Variants of a minibinder against a bacterial DUF493 domain-containing protein

Target, a DUF493 domain-containing protein: MDGHDPKDLLDFPCHYQFKAIGLADDSFRDGIVAAAGKITPVPEDAIKCSPSGKGTYQSVSLLLTLHNYQQLTDIYAAMRLVAGLKMLL

Starting minibinder: NSPYKEVTVREVIFGDATVEVNVPSGSPAYTQLIQDVREPKVGETVRLIFEVRDKKNRVKEVIVDITRQKDGRLRIDQTDPDFNVLGLQ

Every structure and every effect on binding described here comes from computation rather than experiment.

Candidate 1. The paired change p.Ala17Thr/p.Leu33Tyr is predicted to diminish binding sharply relative to the starting design, which remains the baseline. Binder Ala17, in strand 2, only grazes target Ser52 and Tyr57, whereas Leu33, in helix 1, rests against target Met87 and Leu89. The candidate yields no reliable bound structure. Tyrosine may be too large or polar for that hydrophobic patch, but the two changes cannot be judged separately.

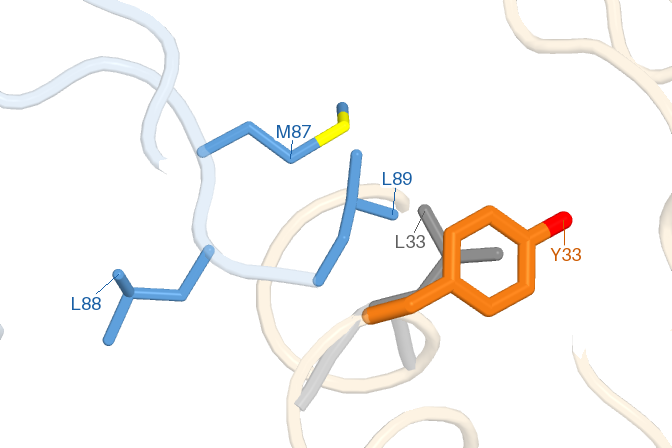
The p.Leu33Tyr change, with the old side chain in gray, the new one in orange, and target Met87, Leu88 and Leu89 in blue. Dashes in these pictures mark polar contacts in a single prediction; only those that persist from model to model count as bonds in the text.

Candidate 2. In a binder loop, p.Ser27Asp is predicted to diminish binding and is dropped. The serine lightly brushes target Leu9, and the aspartate variant cannot be placed with confidence. A charge beside this nonpolar residue may be costly to strip of water.

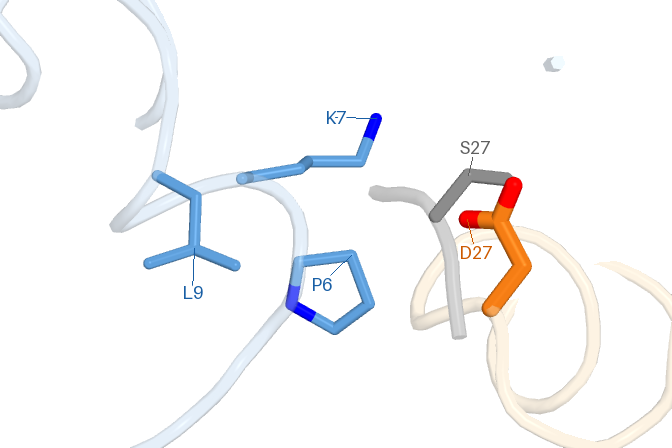
The p.Ser27Asp change with target Pro6, Lys7 and Leu9.

Candidate 3. At the binder's amino terminus, p.Asn1Asp leaves predicted binding about the same. Neither side chain makes a lasting contact with the target, so the added charge apparently has little to act on. The baseline keeps Asn1.

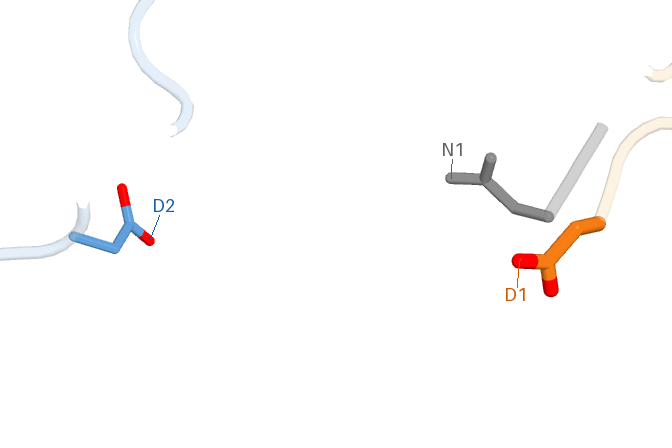
The p.Asn1Asp change with target Asp2.

Candidate 4. With p.Pro28Lys, in helix 1, binding is predicted to diminish, and the baseline stands. The binder's proline ring lies against target Pro6 and Leu72, a nonpolar setting that probably suits a compact ring better than a long, charged chain. No dependable model shows where the lysine would go.

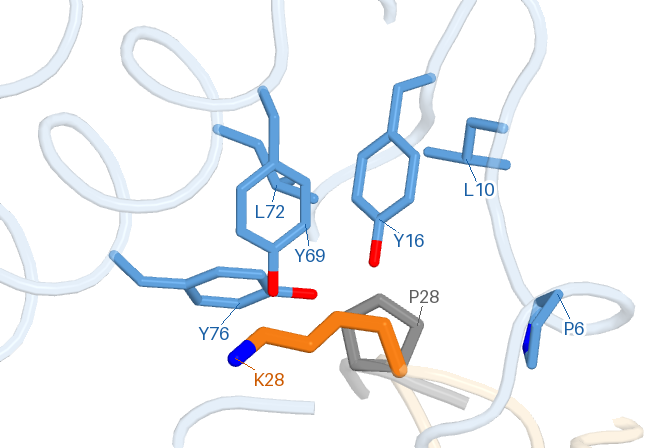
The p.Pro28Lys change with target Pro6, Leu10, Tyr16, Tyr69, Leu72 and Tyr76.

Candidate 5. The strand 1 change p.Phe14Arg is predicted to diminish binding greatly. Binder Phe14 nestles among target Ile21, Tyr57, Lys86 and Met87, and with arginine no convincing complex forms. The likely cost is twofold: a hydrophobic patch loses its cover, and a positive charge arrives near a lysine. Phe14 stays.

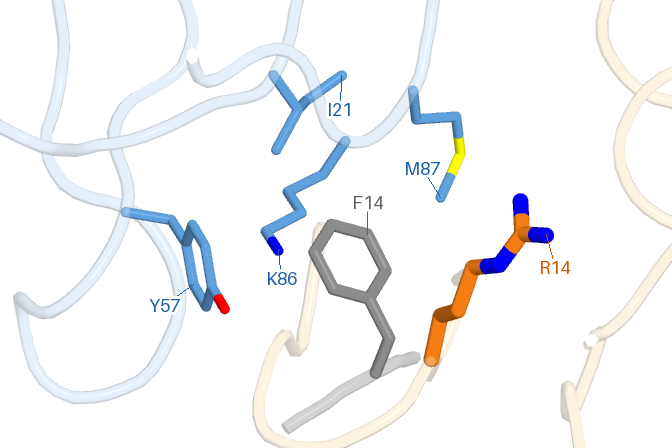
The p.Phe14Arg change with target Ile21, Tyr57, Lys86 and Met87.

Candidate 6. Predicted binding holds steady with p.Ser2Tyr, which is not adopted. This position in the binder's opening loop has no persistent target partner as either serine or tyrosine, so the extra aromatic surface appears to go unused.

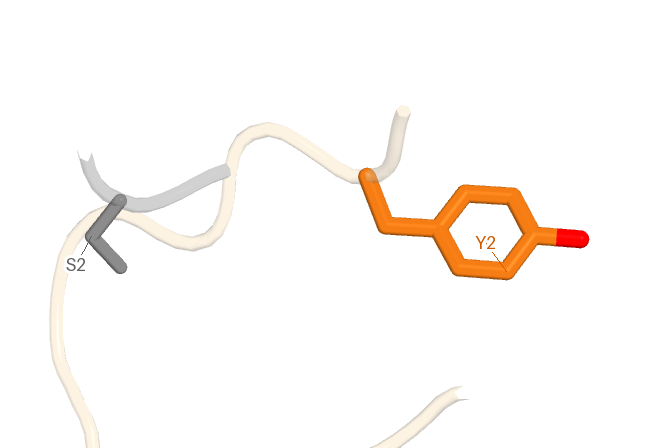
The p.Ser2Tyr change, with the old binder laid onto the new pose and no target residue near enough to draw.

Candidate 7. Together, p.Ser2Ala/p.Asp36Leu are predicted to diminish binding, and neither is kept. Binder Ser2 does not engage the target, but Asp36, in helix 1, forms a salt bridge with target Arg80, touches Met87 and hydrogen-bonds to the backbone of Leu88. A leucine side chain can supply neither polar interaction. That is a plausible cause, although the new complex is too uncertain to inspect and this pair alone cannot establish it.

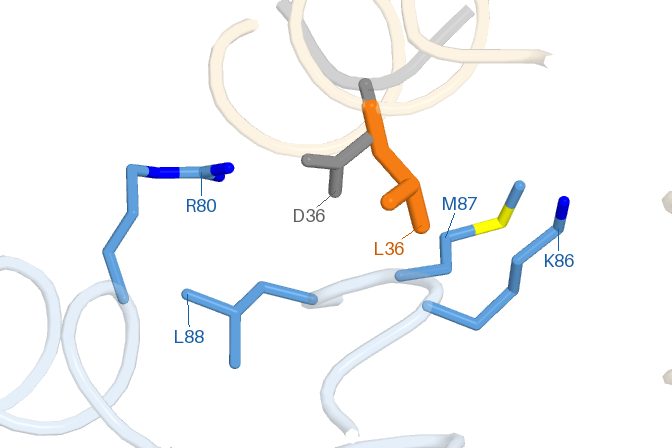
The p.Asp36Leu change, laid onto the earlier design's pose, with target Arg80, Lys86, Met87 and Leu88.

Candidate 8. On its own, p.Ser2Ala has essentially no effect on predicted binding and is set aside. Alanine, like serine, finds no steady partner, and the contact between binder Pro28 and target Pro6 lapses without evident cost. This points to p.Asp36Leu as the damaging change in candidate 7.

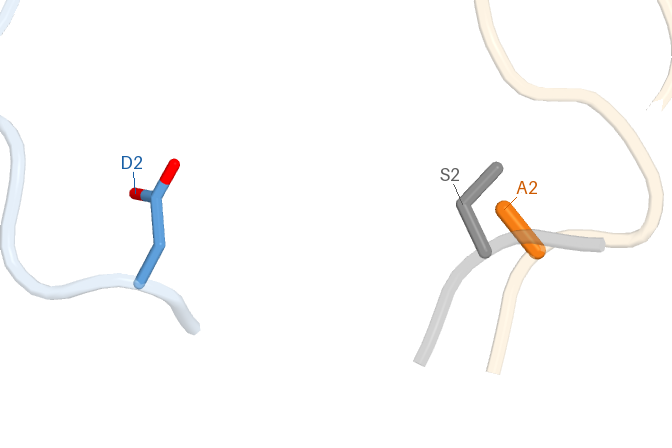
The p.Ser2Ala change with target Asp2.

Candidate 9. The combination p.Asp16Leu/p.Pro28Ala is predicted to diminish binding, so the baseline is unchanged. Binder Asp16, in the loop after strand 1, hydrogen-bonds to the target backbone at Lys54 and Thr56 and to the Thr56 side chain. Leucine cannot accept those bonds, while alanine at binder position 28 offers target Pro6 and Leu72 less surface than proline. Either could matter, and there is no trustworthy structure to consult.

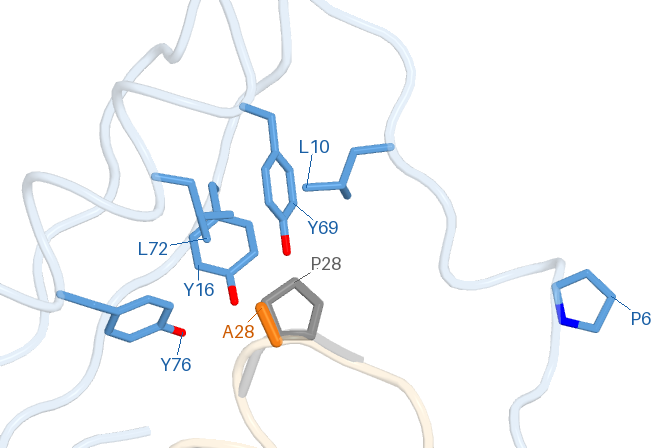
The p.Pro28Ala change with target Pro6, Leu10, Tyr16, Tyr69, Leu72 and Tyr76.

Candidate 10. In helix 1, p.Asp36Ser is predicted to boost binding, and the candidate becomes the baseline. Serine gives up the salt bridge to target Arg80 but preserves the Met87 contact and the hydrogen bond to the Leu88 backbone. Given the leucine result, a small hydrogen-bonding group may matter more here than charge.

Other contacts shift as well. Binder Asp16 gains a backbone hydrogen bond with target Gly53, and binder Pro28 reaches target Tyr69. Less favorably, binder Lys41 approaches the like-charged target Lys86, and binder Phe14, Ala29 and Leu33 lose touch with target Ile21, Leu89 and Met87, respectively. The contacts thus explain the gain only in part.

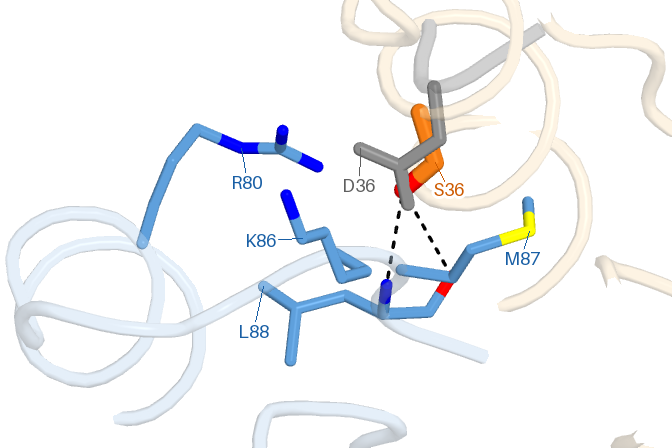
The p.Asp36Ser change with target Arg80, Lys86, Met87 and Leu88.

Candidate 11. At the same position, p.Ser36Tyr is predicted to diminish binding severely. Serine sits against target Met87 and bonds to the Leu88 backbone, whereas tyrosine gives no credible complex. Both carry a hydroxyl, but the ring probably cannot fit so close to the target's main chain. Ser36 is retained.

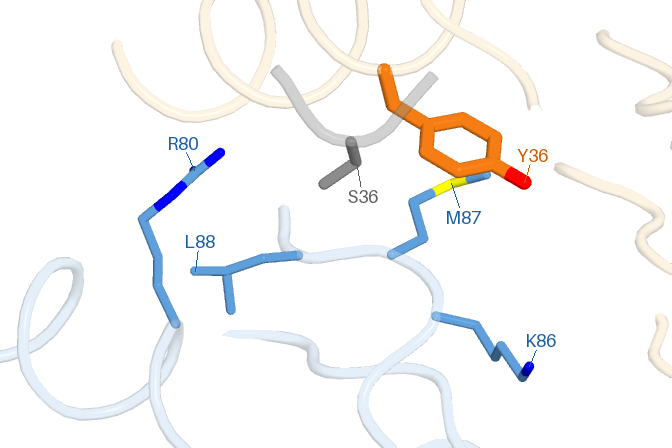
The p.Ser36Tyr change with target Arg80, Lys86, Met87 and Leu88.

Candidate 12. With p.Asp16Pro/p.Glu39Asp, binding is predicted to diminish, and both changes are discarded. In the baseline, binder Asp16 spreads hydrogen bonds along the target loop from Ser52 to Thr56. Proline, lacking both a carboxylate and a backbone NH, merely leans on target Gly53. In helix 1, shortening binder Glu39 removes faint contacts with target Arg80 and Lys86. Binder Phe14 and Leu33 regain target Ile21 and Met87, respectively, evidently without compensating. The lost hydrogen bonds seem the likelier cause, though neither change is tested alone.

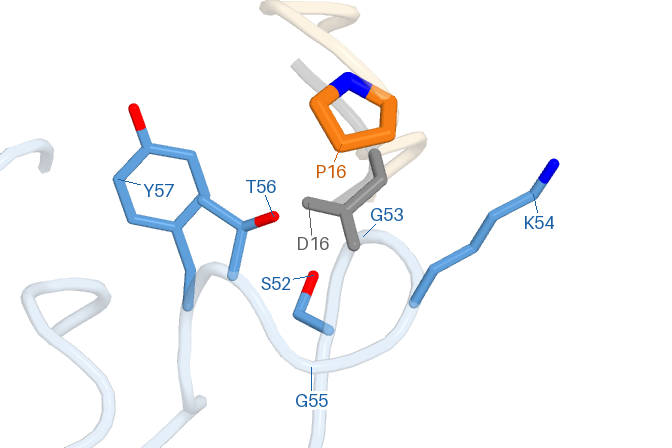
The p.Asp16Pro change with target residues Ser52 through Tyr57.

Candidate 13. The pair p.Thr45Ser/p.Leu86Pro is predicted to boost binding, and both changes join the baseline. Neither binder position, in strand 3 and a late loop respectively, steadily touches the target before or after. Binder Glu44 does recover the salt bridge to target Lys86 seen in the starting design. The benefit may therefore be indirect, and it cannot be assigned to either change.

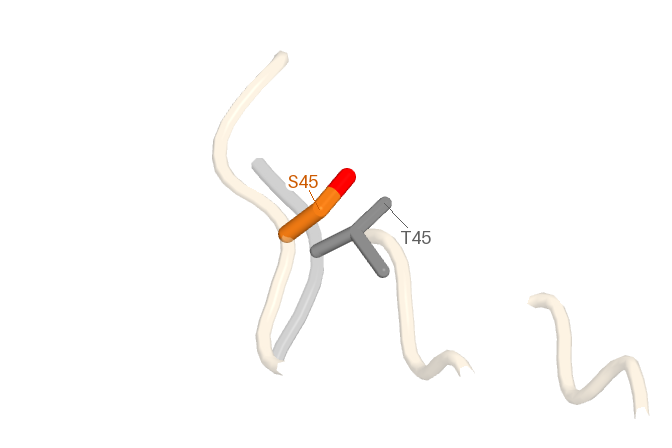
The p.Thr45Ser change, with no target residue near enough to draw.

Candidate 14. In strand 2, p.Ala17Ile makes little difference to predicted binding and is not kept. Where alanine skims the surface, isoleucine settles against target Ser52, Gln58 and Ser59. Binder Val12 also reaches target Met87, and binder Val19 meets target Lys19. However, binder Asp16 loses hydrogen bonds to the target backbone at Gly53, Gly55 and Thr56, which may cancel the added packing.

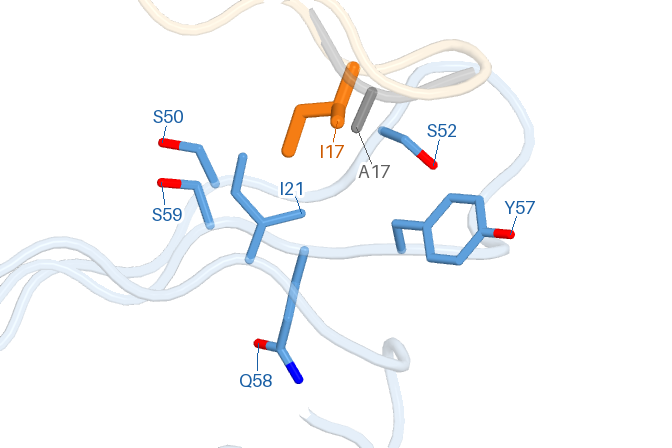
The p.Ala17Ile change with target Ile21, Ser50, Ser52, Tyr57, Gln58 and Ser59.

Candidate 15. The helix 1 change p.Gln32Asp is predicted to diminish binding, so glutamine stays. Both side chains lie against target Tyr76 and Leu88, but aspartate replaces hydrogen bonds to target Arg80 with a salt bridge. Binder Gln35 and Ser36 also lose their hold on that arginine, while binder Val12 and Val19 gain hydrophobic contacts. A network around target Arg80 appears to be worth more than this charge pair.

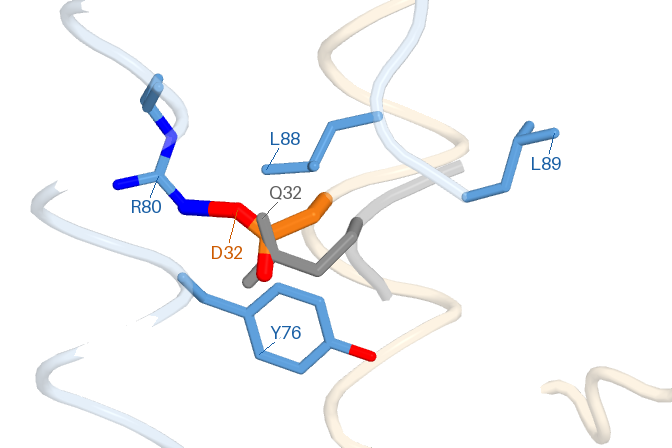
The p.Gln32Asp change with target Tyr76, Arg80, Leu88 and Leu89.

Candidate 16. With p.Phe14Met, predicted binding is roughly unchanged, and the baseline keeps phenylalanine. Methionine still touches target Tyr57 and Lys86, while binder Val12 takes over the contact with target Met87. Binder Val19 gains target Lys19, and binder Glu44 loses its salt bridge. Set beside the arginine result, this suggests that position 14 needs hydrophobic bulk more than aromaticity.

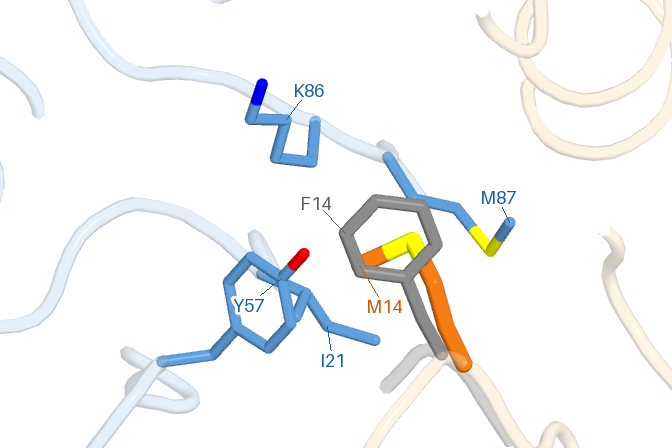
The p.Phe14Met change with target Ile21, Tyr57, Lys86 and Met87.

Candidate 17. In helix 1, p.Ala29Ser is predicted neither to boost nor to diminish binding appreciably, and Ala29 remains. Serine trades alanine's contact with target Leu89 for hydrogen bonds to target Tyr16 and Tyr76. Binder Gln32 picks up target Leu89, and binder Pro28 releases target Pro6. The new bonds may simply repay the cost of removing water from the hydroxyl.

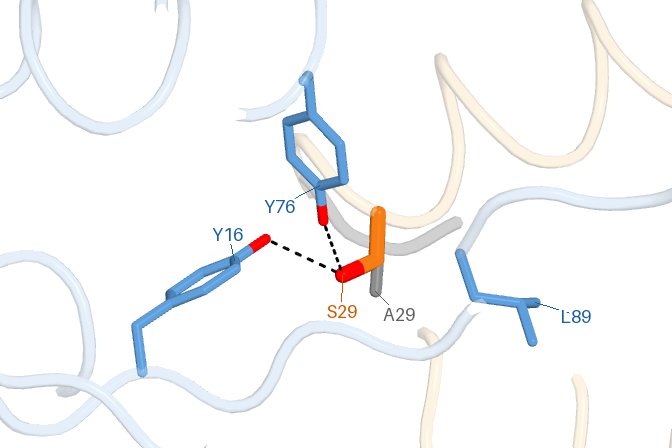
The p.Ala29Ser change with target Tyr16, Tyr76 and Leu89.

Candidate 18. In the loop after helix 1, p.Pro40Leu is predicted to boost binding and is carried forward. Neither residue makes a lasting target contact, and binder Val46 loses its contact with target Met87. The contacts do not explain the gain, although freeing the loop from proline's constraint might contribute.

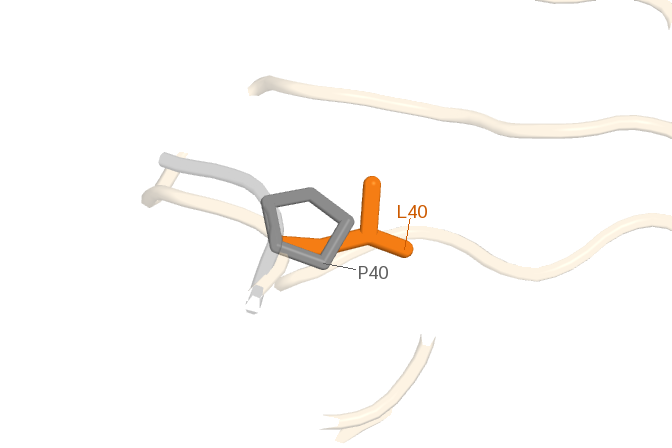
The p.Pro40Leu change, with no target residue near enough to draw.

The best design overall is candidate 18, whose accumulated changes, p.Asp36Ser/p.Pro40Leu/p.Thr45Ser/p.Leu86Pro, are predicted to boost binding greatly over the start, with a confidently modelled interface.

Final minibinder: NSPYKEVTVREVIFGDATVEVNVPSGSPAYTQLIQSVRELKVGESVRLIFEVRDKKNRVKEVIVDITRQKDGRLRIDQTDPDFNVPGLQ

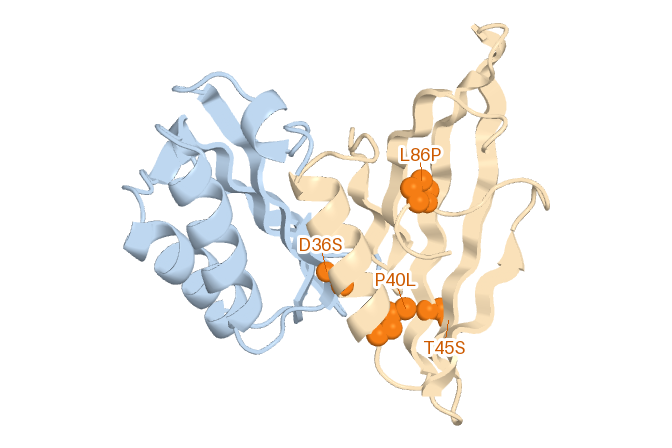
The whole final complex, with the target in pale blue, the binder in pale orange and side chains that differ from the start as orange spheres.

For this target, the predictions favor hydrophobic cover flanked by well-placed hydrogen bonds. Binder position 14 suits a large nonpolar side chain, phenylalanine or methionine, against target Tyr57 and Lys86. Binder Val19 covers target Ile21, while binder Val21, Ala29 and Leu33 gather around target Leu89. The compact binder Pro28 fits against target Pro6, Tyr69 and Leu72.

Among polar groups, the models favor aspartate at binder position 16 to grip the target's Ser52 to Thr56 loop, glutamine at 32 for target Arg80, and a small serine at 36 to link that arginine with the target's Leu88 backbone. Binder Glu39 and Glu44 add salt bridges to target Arg80 and Lys86, respectively. Outside the contact surface, binder Leu40 and the Ser45/Pro86 pair are favored for less certain reasons.

The predictions argue against arginine at binder position 14, lysine at 28, aspartate at 27 or 32, and bulk at 36. Tyrosine at 33 and nonpolar replacements for Asp16 also warrant caution, although those appear only in paired changes.